Nanobody design against a Parcubacteria polymerase beta nucleotidyltransferase domain

The nanobody covers a surface made of helices, a strand and a short loop, where exposed hydrophobic side chains lie among charged ones. That surface belongs to a polymerase beta nucleotidyltransferase domain-containing protein from the Parcubacteria group. Every structure and binding effect described here is computed rather than measured.

Target sequence: MIHMTSSEKRIKQQIKAISDMIATRFNPQRIILFGSHAWGSPTSNSDVDLFIIQQSRKTRLERQREIRSSLFPPELAIDLFVYTPKEVERRLAMGDFFVKDIMTKGKVLYARE

Starting nanobody: QVQLVESGGGSVQAGGSLRLSCAASGYISGIRLMGWFRQAPGKEREGVAALNTRDGTTYYADSVKGRFTVSLDNAKNTVYLQMNSLKPEDTALYYCAALRFDRYGGTYYTATYYWGQGTQVTVSA

Here is the predicted structure of the unmutated complex.
Amino acid sequence: MIHMTSSEKRIKQQIKAISDMIATRFNPQRIILFGSHAWGSPTSNSDVDLFIIQQSRKTRLERQREIRSSLFPPELAIDLFVYTPKEVERRLAMGDFFVKDIMTKGKVLYARE
Amino acid sequence: QVQLVESGGGSVQAGGSLRLSCAASGYISGIRLMGWFRQAPGKEREGVAALNTRDGTTYYADSVKGRFTVSLDNAKNTVYLQMNSLKPEDTALYYCAALRFDRYGGTYYTATYYWGQGTQVTVSA
């Protein structure tokens, strides 16, 4: 059993709160934590890496801007990537190692039924 | 901008070897993954091999595992693909790719692939 510091516990709670807010306001298909906070050794200065699967007709940049603007005021540095289900399928089919790593090693924070 | 310049393609008989190189230049500080995709005639572009530039983790398509090796020279910002035991089905246009995390306006991130022009590898029976 790995002990978390009080700083790590607070950051984990902040990540959960952010995920819950995104889920409530945007109802995405999935929210996935990746990078050092999911499978690495994060520091207090590490960015929180979120990969969100959301069906939308908007461009990827527009989807990211909408969700990021809703995270006001930001208490954490967040890397935010918002792909549609079709974009994820296409990237996995072509062997995109970035998306594959996230889908296989990422920690699912939220999944719509 | 990220510029990627490939070299090392060519023709070789089955069982032979080639080494591809890809030098990255420009705004490279945000690159998180470097690697290789390939596209054979009539097929979609597919991932071949990649390397995480932060921790050195390597990735390989099942079809090349054990035959190809990806490596990175950080001092030269150059990724290599050593291709051994080449087969006719390895014939393709090989693209260097770099995945960079971009930040615009302070708060936005995107993950963008940058592509080289491609280098042809032809393996004859």
């Amino acid at each position: 059993m790995i002990h978390m510091t009080s700083s790590e516990k607070r950051i984990k709670q902040q990540i959960k709160a952010i995920s819950d807010m995104i889920a409530t306001r945007f109802n995405p298909q999935r929210i996935i934590l990746f990078g050092s906070h999911a499978w690495g050794s994060p520091t207090s200065n590490s960015d929180v890496d979120l990969f969100i699967i959301q069906q939308s007709r908007k461009t990827r940049l527009e989807r990211q801007r909408e969700i990021r603007s809703s995270l006001f005021p930001p208490e954490l540095a967040i890397d935010l990537f918002v792909y549609t289900p079709k974009e994820v399928e296409r990237r996995l089919a072509m062997g995109d190692f970035f998306v594959k790593d996230i889908m296989t090693k990422g920690k699912v924070l939220y999944a719509r039924e | 901008q990220v510029q990627l310049v490939e070299s090392g393609g060519g023709s070789v008989q089955a069982g032979g070897s080639l080494r591809l190189s890809c030098a990255a230049s420009g705004y490279i500080s945000g690159i998180r993954l470097m690697g290789w995709f390939r596209q054979a005639p009539g097929k979609e572009r597919e991932g071949v091999a990649a390397l995480n530039t932060r921790d050195g983790t390597t990735y390989y398509a099942d079809s090349v595992k054990g035959r190809f090796t990806v490596s990175l020279d950080n001092a030269k910002n150059t990724v290599y693909l050593q291709m051994n035991s080449l087969k006719p089905e390895d014939t393709a246009l090989y693209y260097c790719a770099a995945l960079r995390f971009d930040r615009y306006g302070g708060t936005y991130y995107t993950a963008t692939y940058y592509w080289g022009q491609g280098t042809q590898v032809t393996v004859s029976a």

Numbering runs sequentially along each chain, without an antibody scheme. All mutations are in the binder, and each mutant is compared with the baseline, the best design up to that point.

At the start, the binder's framework meets target Met94, and its CDR2 meets target Phe97 and Asp101. CDR3 spreads across the target's Phe98 and Asp96, the strand carrying Asp79 and Phe81, and the helix carrying Gln64, Arg65 and Arg68.

For the Thr110Asp mutant, the predicted strength of binding grows greatly. This CDR3 threonine only grazes target Leu61, Gln64 and Phe81, whereas aspartate forms a salt bridge with target Arg60 and a hydrogen bond to target Tyr83. The carboxylate probably gives the loop an anchor that a neutral hydroxyl cannot. The binder also repositions, bringing its Tyr104 against target Leu61 and Arg65 and letting its Tyr108 backbone bond to target Asp79, at the cost of some contacts with Gln64 and Arg68. This mutant becomes the baseline.

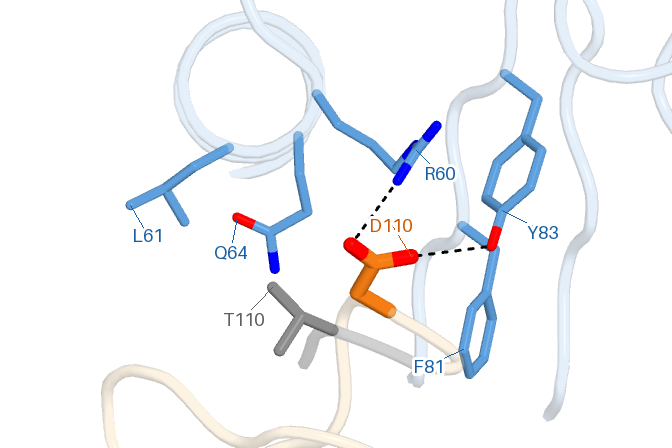
Thr110Asp near target Arg60 and Tyr83, with the old side chain gray, the new one orange and target residues blue. Dashes in these pictures mark polar contacts in a single prediction; some don't hold up in repeat predictions, and the text doesn't count them.

Tyr104Arg, also in CDR3, seems to hurt predicted binding. The tyrosine ring lies against target Leu61 and Arg65. Arginine gives up that packing and puts a positive charge near Arg65, so both lost contact and repulsion may contribute.

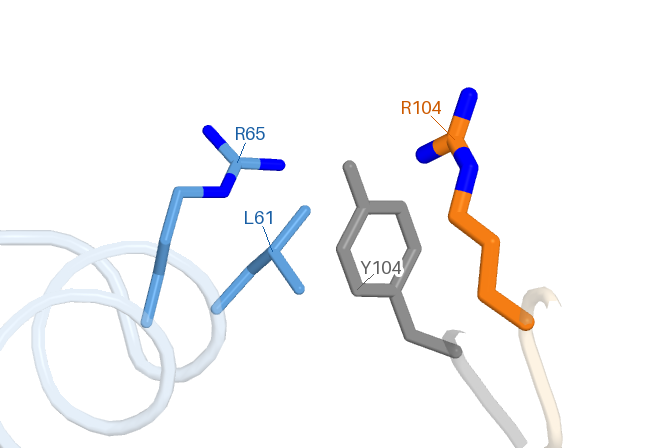
Tyr104Arg beside target Leu61 and Arg65.

Modelled binding with Tyr104Arg + Asp110Thr worsens sharply. The arginine finds no lasting partner, the threonine only skims target Phe81, and the binder moves. The fall is larger than with Tyr104Arg alone, which supports the value of the aspartate's bonds to target Arg60 and Tyr83.

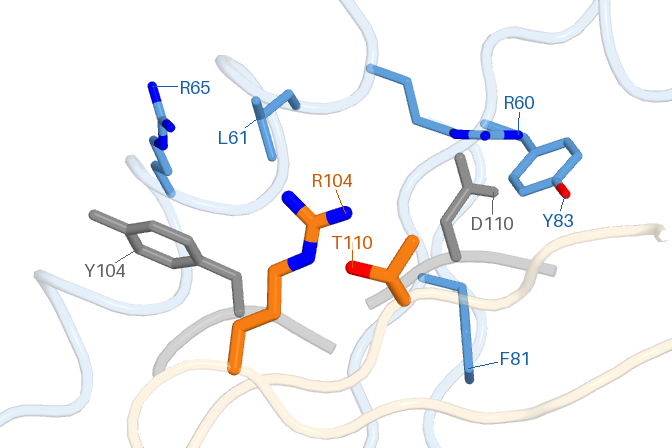
Tyr104Arg + Asp110Thr with target Arg60, Leu61, Arg65 and Tyr83.

In the prediction, Leu99Lys appears to compromise binding severely. The CDR3 leucine rests on target Phe98, and with lysine the complex cannot be placed reliably. There are no new contacts to interpret, but a charged amine is plausibly a poor fit for this hydrophobic spot.

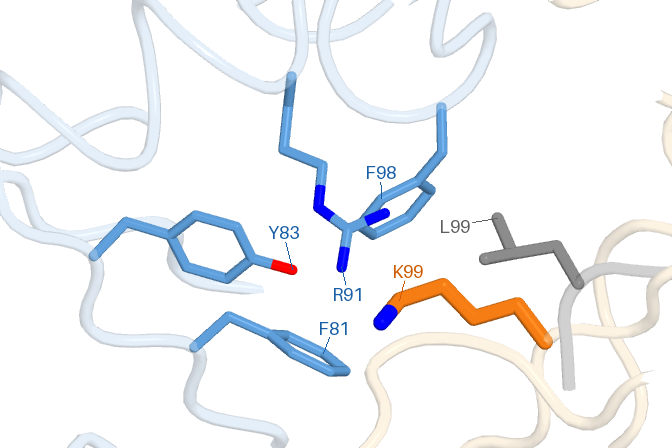
Leu99Lys near target Phe81, Arg91 and Phe98.

With Tyr104Asp + Asp110Gln, computed binding weakens greatly. Asp104 makes no stable contact, although its charge might seem to suit target Arg65. Gln110 is polar but uncharged, and it loses the bonds to target Arg60 and Tyr83 as the binder changes position. The effects of the two mutations cannot be separated.

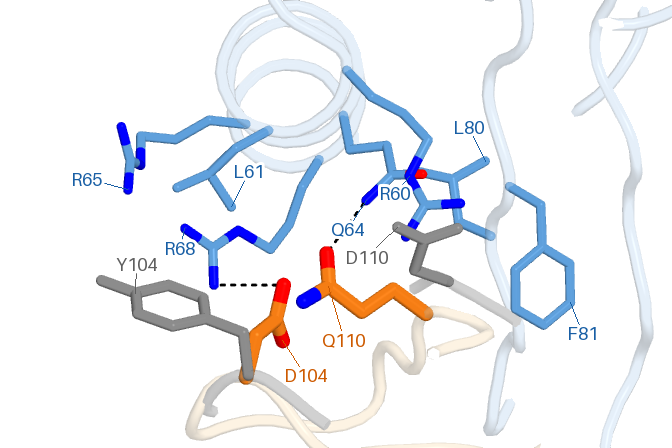
Tyr104Asp + Asp110Gln with target Arg60, Leu61 and Arg65.

For Leu33Pro, the expected strength of binding shrinks drastically. This CDR1 leucine contacts target Phe97 and Phe98, and the mutant yields no dependable binding geometry. Proline has less reach and restricts the backbone, either of which could disturb the fit.

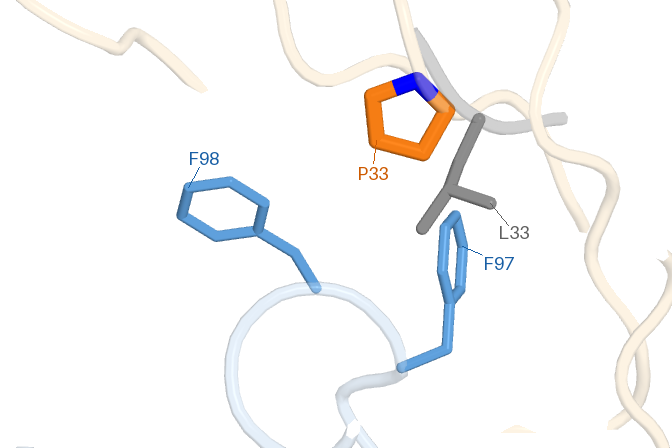
Leu33Pro beside target Phe97 and Phe98.

Leu99Phe + Tyr113Leu seems to hurt predicted binding badly, and the binder's placement is again uncertain. In the baseline, Leu99 meets target Phe98, while Tyr113 of CDR3 lies against target Met94 and hydrogen-bonds to Asp96. A ring at 99 may crowd the site, and leucine at 113 has no hydroxyl to offer. Either could be responsible.

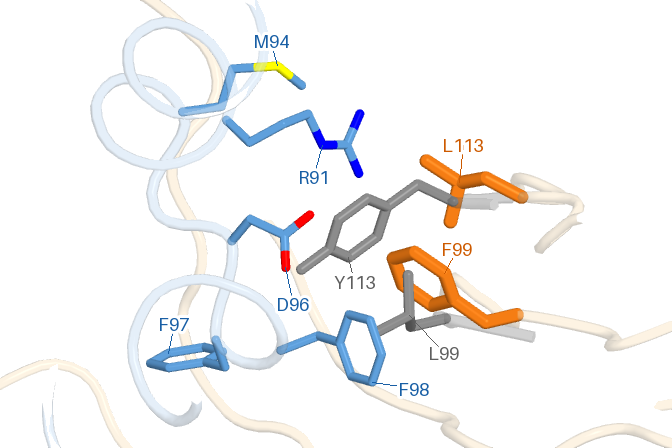
Leu99Phe + Tyr113Leu with target Met94, Asp96 and Phe98.

Predicted binding with Tyr59Trp + Tyr113Leu worsens steeply, with no trustworthy arrangement of the complex. Tyr59 in CDR2 covers target Phe97 and hydrogen-bonds to Asp101, so this pair removes the hydroxyls that serve target Asp96 and Asp101. Tyr113Leu is shared with the previous mutant, which makes it a suspect, but it is never tested alone.

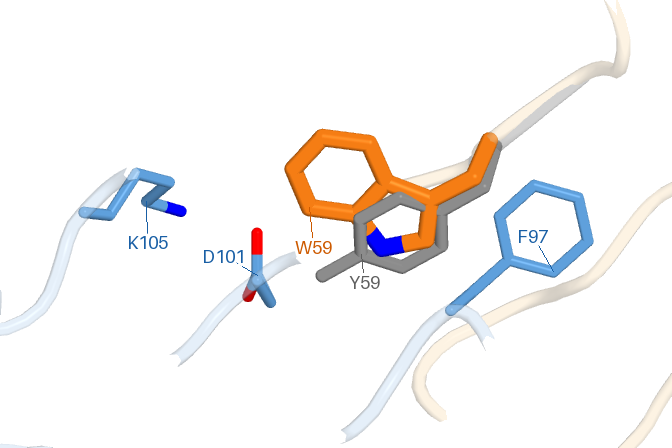
Tyr59Trp, laid onto the baseline pose, with target Phe97, Asp101 and Lys105.

By the calculation, Tyr109Ala appears to compromise binding. The CDR3 tyrosine leans on target Leu61 and Gln64, while alanine hardly reaches Gln64 and Leu80. The neighboring binder Asp110 also loses its hydrogen bond to target Tyr83, suggesting that some bulk at 109 helps seat the loop.

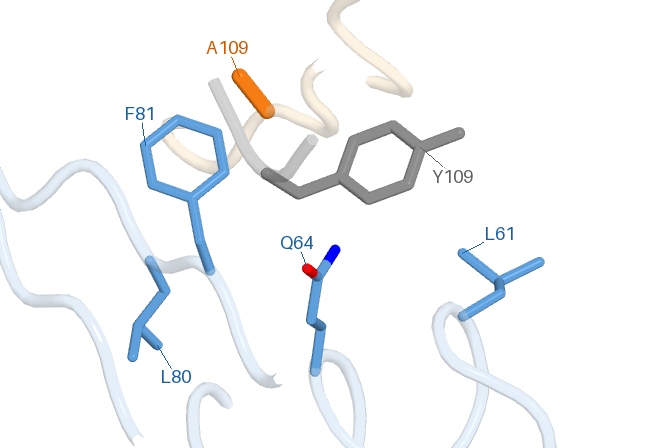
Tyr109Ala near target Leu61, Gln64 and Leu80.

With Tyr104His + Tyr109Asn, modelled binding weakens. Histidine keeps contact with target Leu61 and adds a backbone hydrogen bond to Arg68, but leaves Arg65. Asparagine trades target Leu61 and Gln64 for Asp79 and Phe81, hydrogen-bonding to the aspartate. The new polar bonds apparently do not repay the packing lost from the tyrosines and elsewhere.

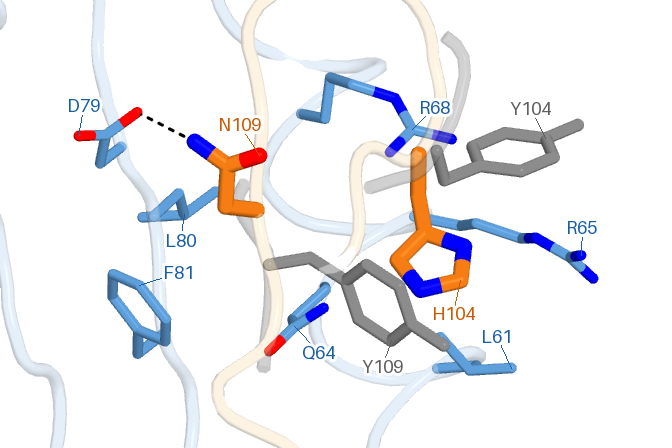
Tyr104His + Tyr109Asn with target Leu61, Arg65, Arg68 and Asp79.

For Thr107Glu, the predicted strength of binding shrinks markedly. The CDR3 threonine hydrogen-bonds to target Arg68. Glutamate stays against that arginine, but loses the hydrogen bond and forms no salt bridge, and the backbone bond from binder Tyr108 to target Asp79 disappears. The nearby Asp79 may disfavor another acid, though the contacts do not fully explain so large a drop.

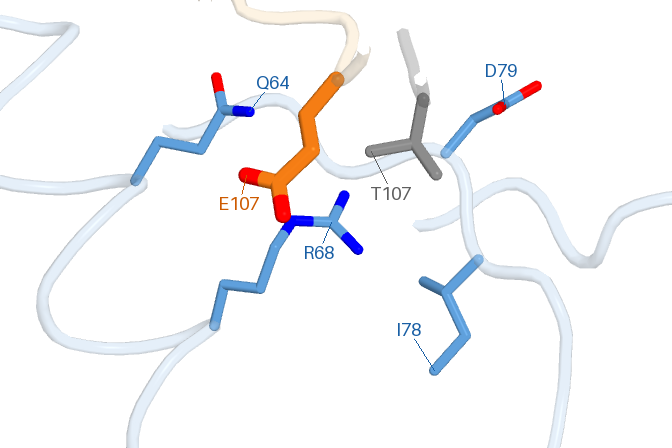
Thr107Glu near target Arg68 and Asp79.

Tyr109Val seems neutral for predicted binding, and the baseline stays. Valine gives up target Leu61, but contacts Asp79 and Phe81 and makes a backbone hydrogen bond to Gln64. Elsewhere, binder Arg103 gains salt bridges to target Asp47 and Asp79 while some other loop contacts lapse. Position 109 therefore seems not to need a ring, as a branched hydrophobic residue can fit where alanine falls short.

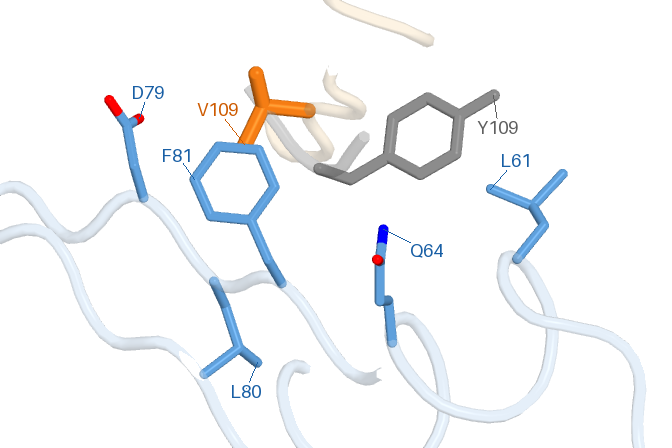
Tyr109Val with target Leu61, Gln64, Asp79 and Phe81.

Computed binding with Ala50Phe + Tyr59Met worsens. Both CDR2 positions still touch target Phe97, but the larger residue at 50 finds no additional partner, and methionine loses the tyrosine's packing and hydrogen bond with target Asp101. That loss is a plausible cause, although crowding at 50 is also possible.

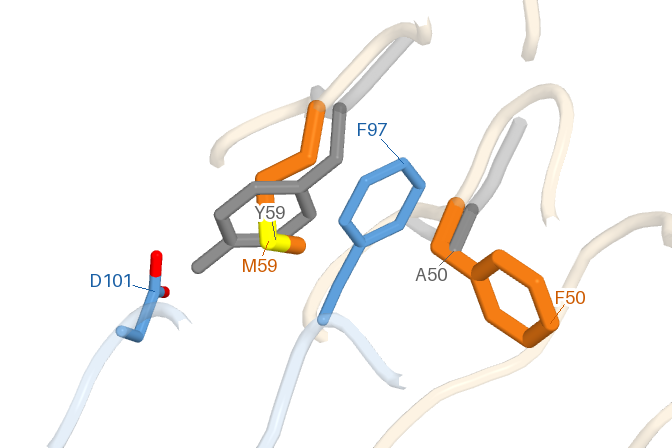
Ala50Phe + Tyr59Met beside target Phe97 and Asp101.

In the model, Phe101Tyr + Tyr109Gly appears to compromise binding heavily. The CDR3 ring at 101 keeps target Phe81 and Phe98 and now also reaches Asp79, while glycine leaves only faint contacts at 109. The binder slides, and its Tyr104 comes off target Leu61 and Arg65. Removing the side chain at 109 fits the alanine result, but the added hydroxyl may contribute too.

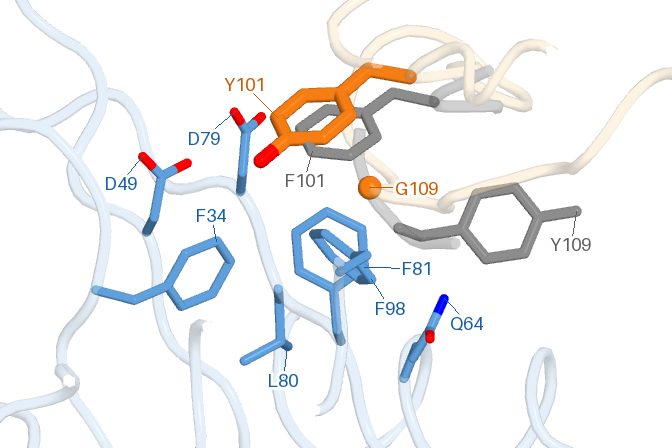
Phe101Tyr + Tyr109Gly with target Gln64, Asp79, Phe81 and Phe98.

With Tyr59Lys + Thr107Pro, predicted binding weakens substantially. Lysine stays on target Phe97 and forms a salt bridge with Asp101, but it also approaches the positive target Lys105. Proline loses the threonine's contact with target Arg68, and the binder reorients, pulling its Tyr104 away. The new salt bridge evidently does not offset the combined costs.

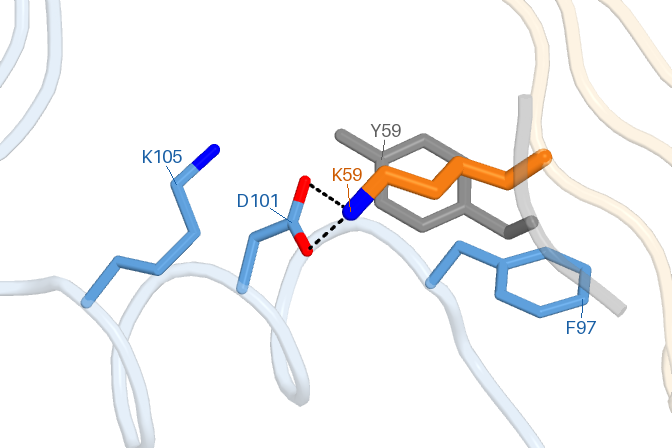
Tyr59Lys near target Phe97, Asp101 and Lys105.

For Thr107Gly + Tyr108Pro, the predicted strength of binding grows. Glycine gives up the hydrogen bond to target Arg68, so that bond is dispensable in this setting. Tyr108 had made backbone bonds to target Asp79 and Leu80. Proline instead sits against Asp79 and Phe81, with a backbone hydrogen bond to Gln64, and binder Asp110 gains a salt bridge to target Arg91. A flexible glycine beside a rigid proline may let CDR3 settle more favorably, though neither can be credited alone. Both join Asp110 in the new baseline.

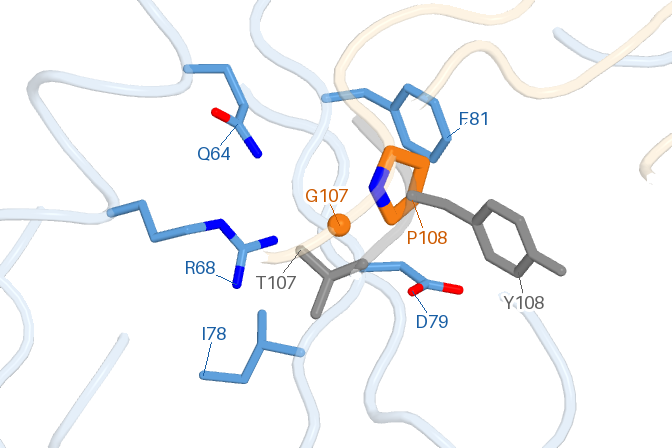
Thr107Gly + Tyr108Pro with target Gln64, Arg68, Asp79 and Phe81.

Leu99Ile + Thr112Ile seems to hurt modelled binding greatly, leaving the binder without a credible placement. Thr112 in CDR3 has no consistent target contact, whereas Leu99 meets target Phe98. Isoleucine branches closer to the backbone than leucine and may fit poorly at 99, but an effect of 112 on loop shape cannot be excluded.

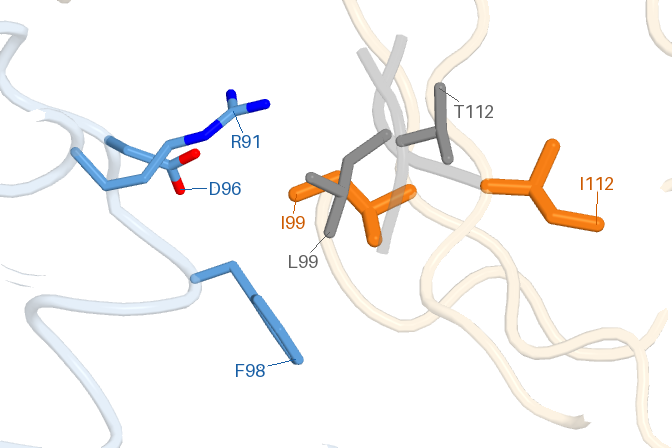
Leu99Ile + Thr112Ile near target Arg91, Asp96 and Phe98.

Expected binding with Leu33Phe worsens sharply. The ring still meets target Phe98, but the binder is displaced. Its Tyr104 leaves target Leu61 and Arg65, and its Pro108 loses the bond to Gln64, despite new contacts from binder Phe101 and Arg103. Together with the proline result, this suggests that position 33 needs a side chain of about leucine's shape.

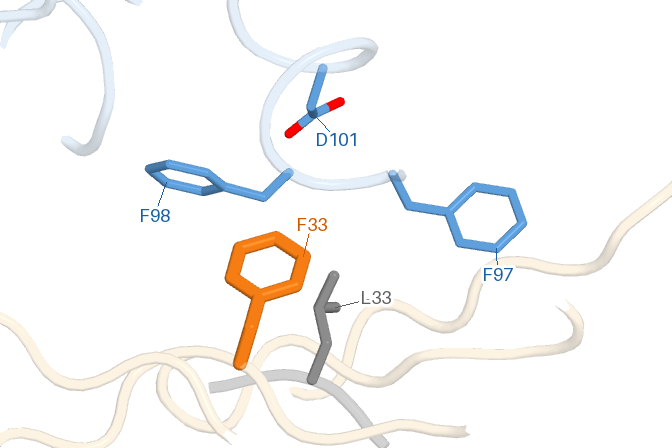
Leu33Phe beside target Phe97, Phe98 and Asp101.

The best design overall is Thr107Gly + Tyr108Pro + Thr110Asp. It is predicted to bind far better than the starting nanobody, and its interface is modelled with confidence.

Final nanobody: QVQLVESGGGSVQAGGSLRLSCAASGYISGIRLMGWFRQAPGKEREGVAALNTRDGTTYYADSVKGRFTVSLDNAKNTVYLQMNSLKPEDTALYYCAALRFDRYGGGPYDATYYWGQGTQVTVSA

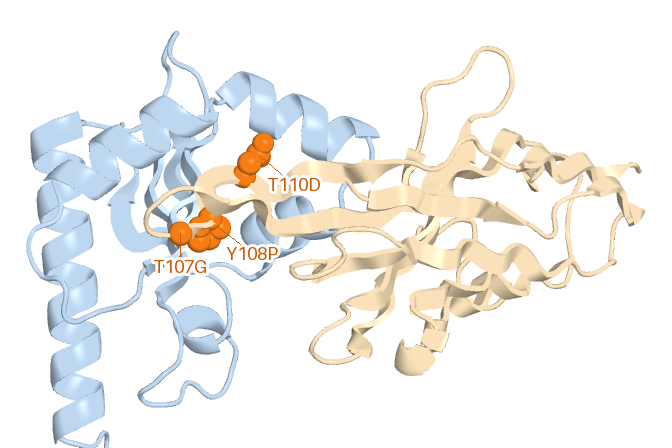
The whole final complex, with the target pale blue, the binder pale orange and the side chains that differ from the start as orange spheres.

On this target, the predictions favor a closely fitted hydrophobic core with well-placed polar anchors. Binder Leu33, Leu99 and Phe101 gather around target Phe98, and Ala50 meets Phe97. Binder Phe37 and Trp115 contact target Met94, which also shares a backbone hydrogen bond with binder Gly47, though these framework positions are untested. Tyrosines at binder 59 and 113 combine packing with hydrogen bonds to target Asp101 and Asp96, and appear worth keeping, although both are changed only alongside other mutations.

The clearest predicted gain comes from aspartate at binder 110, facing target Arg60, Tyr83 and Arg91. Around it, the models prefer tyrosine at 104 against target Leu61 and Arg65, the glycine and proline pair at 107 and 108, and a residue with hydrophobic bulk at 109, where valine matches tyrosine before that pair is introduced. They disfavor reshaping the leucines at 33 and 99, trimming 109 to alanine, and placing arginine at 104 or glutamate at 107. An opposite charge nearby on the target is not, by itself, enough to predict a gain.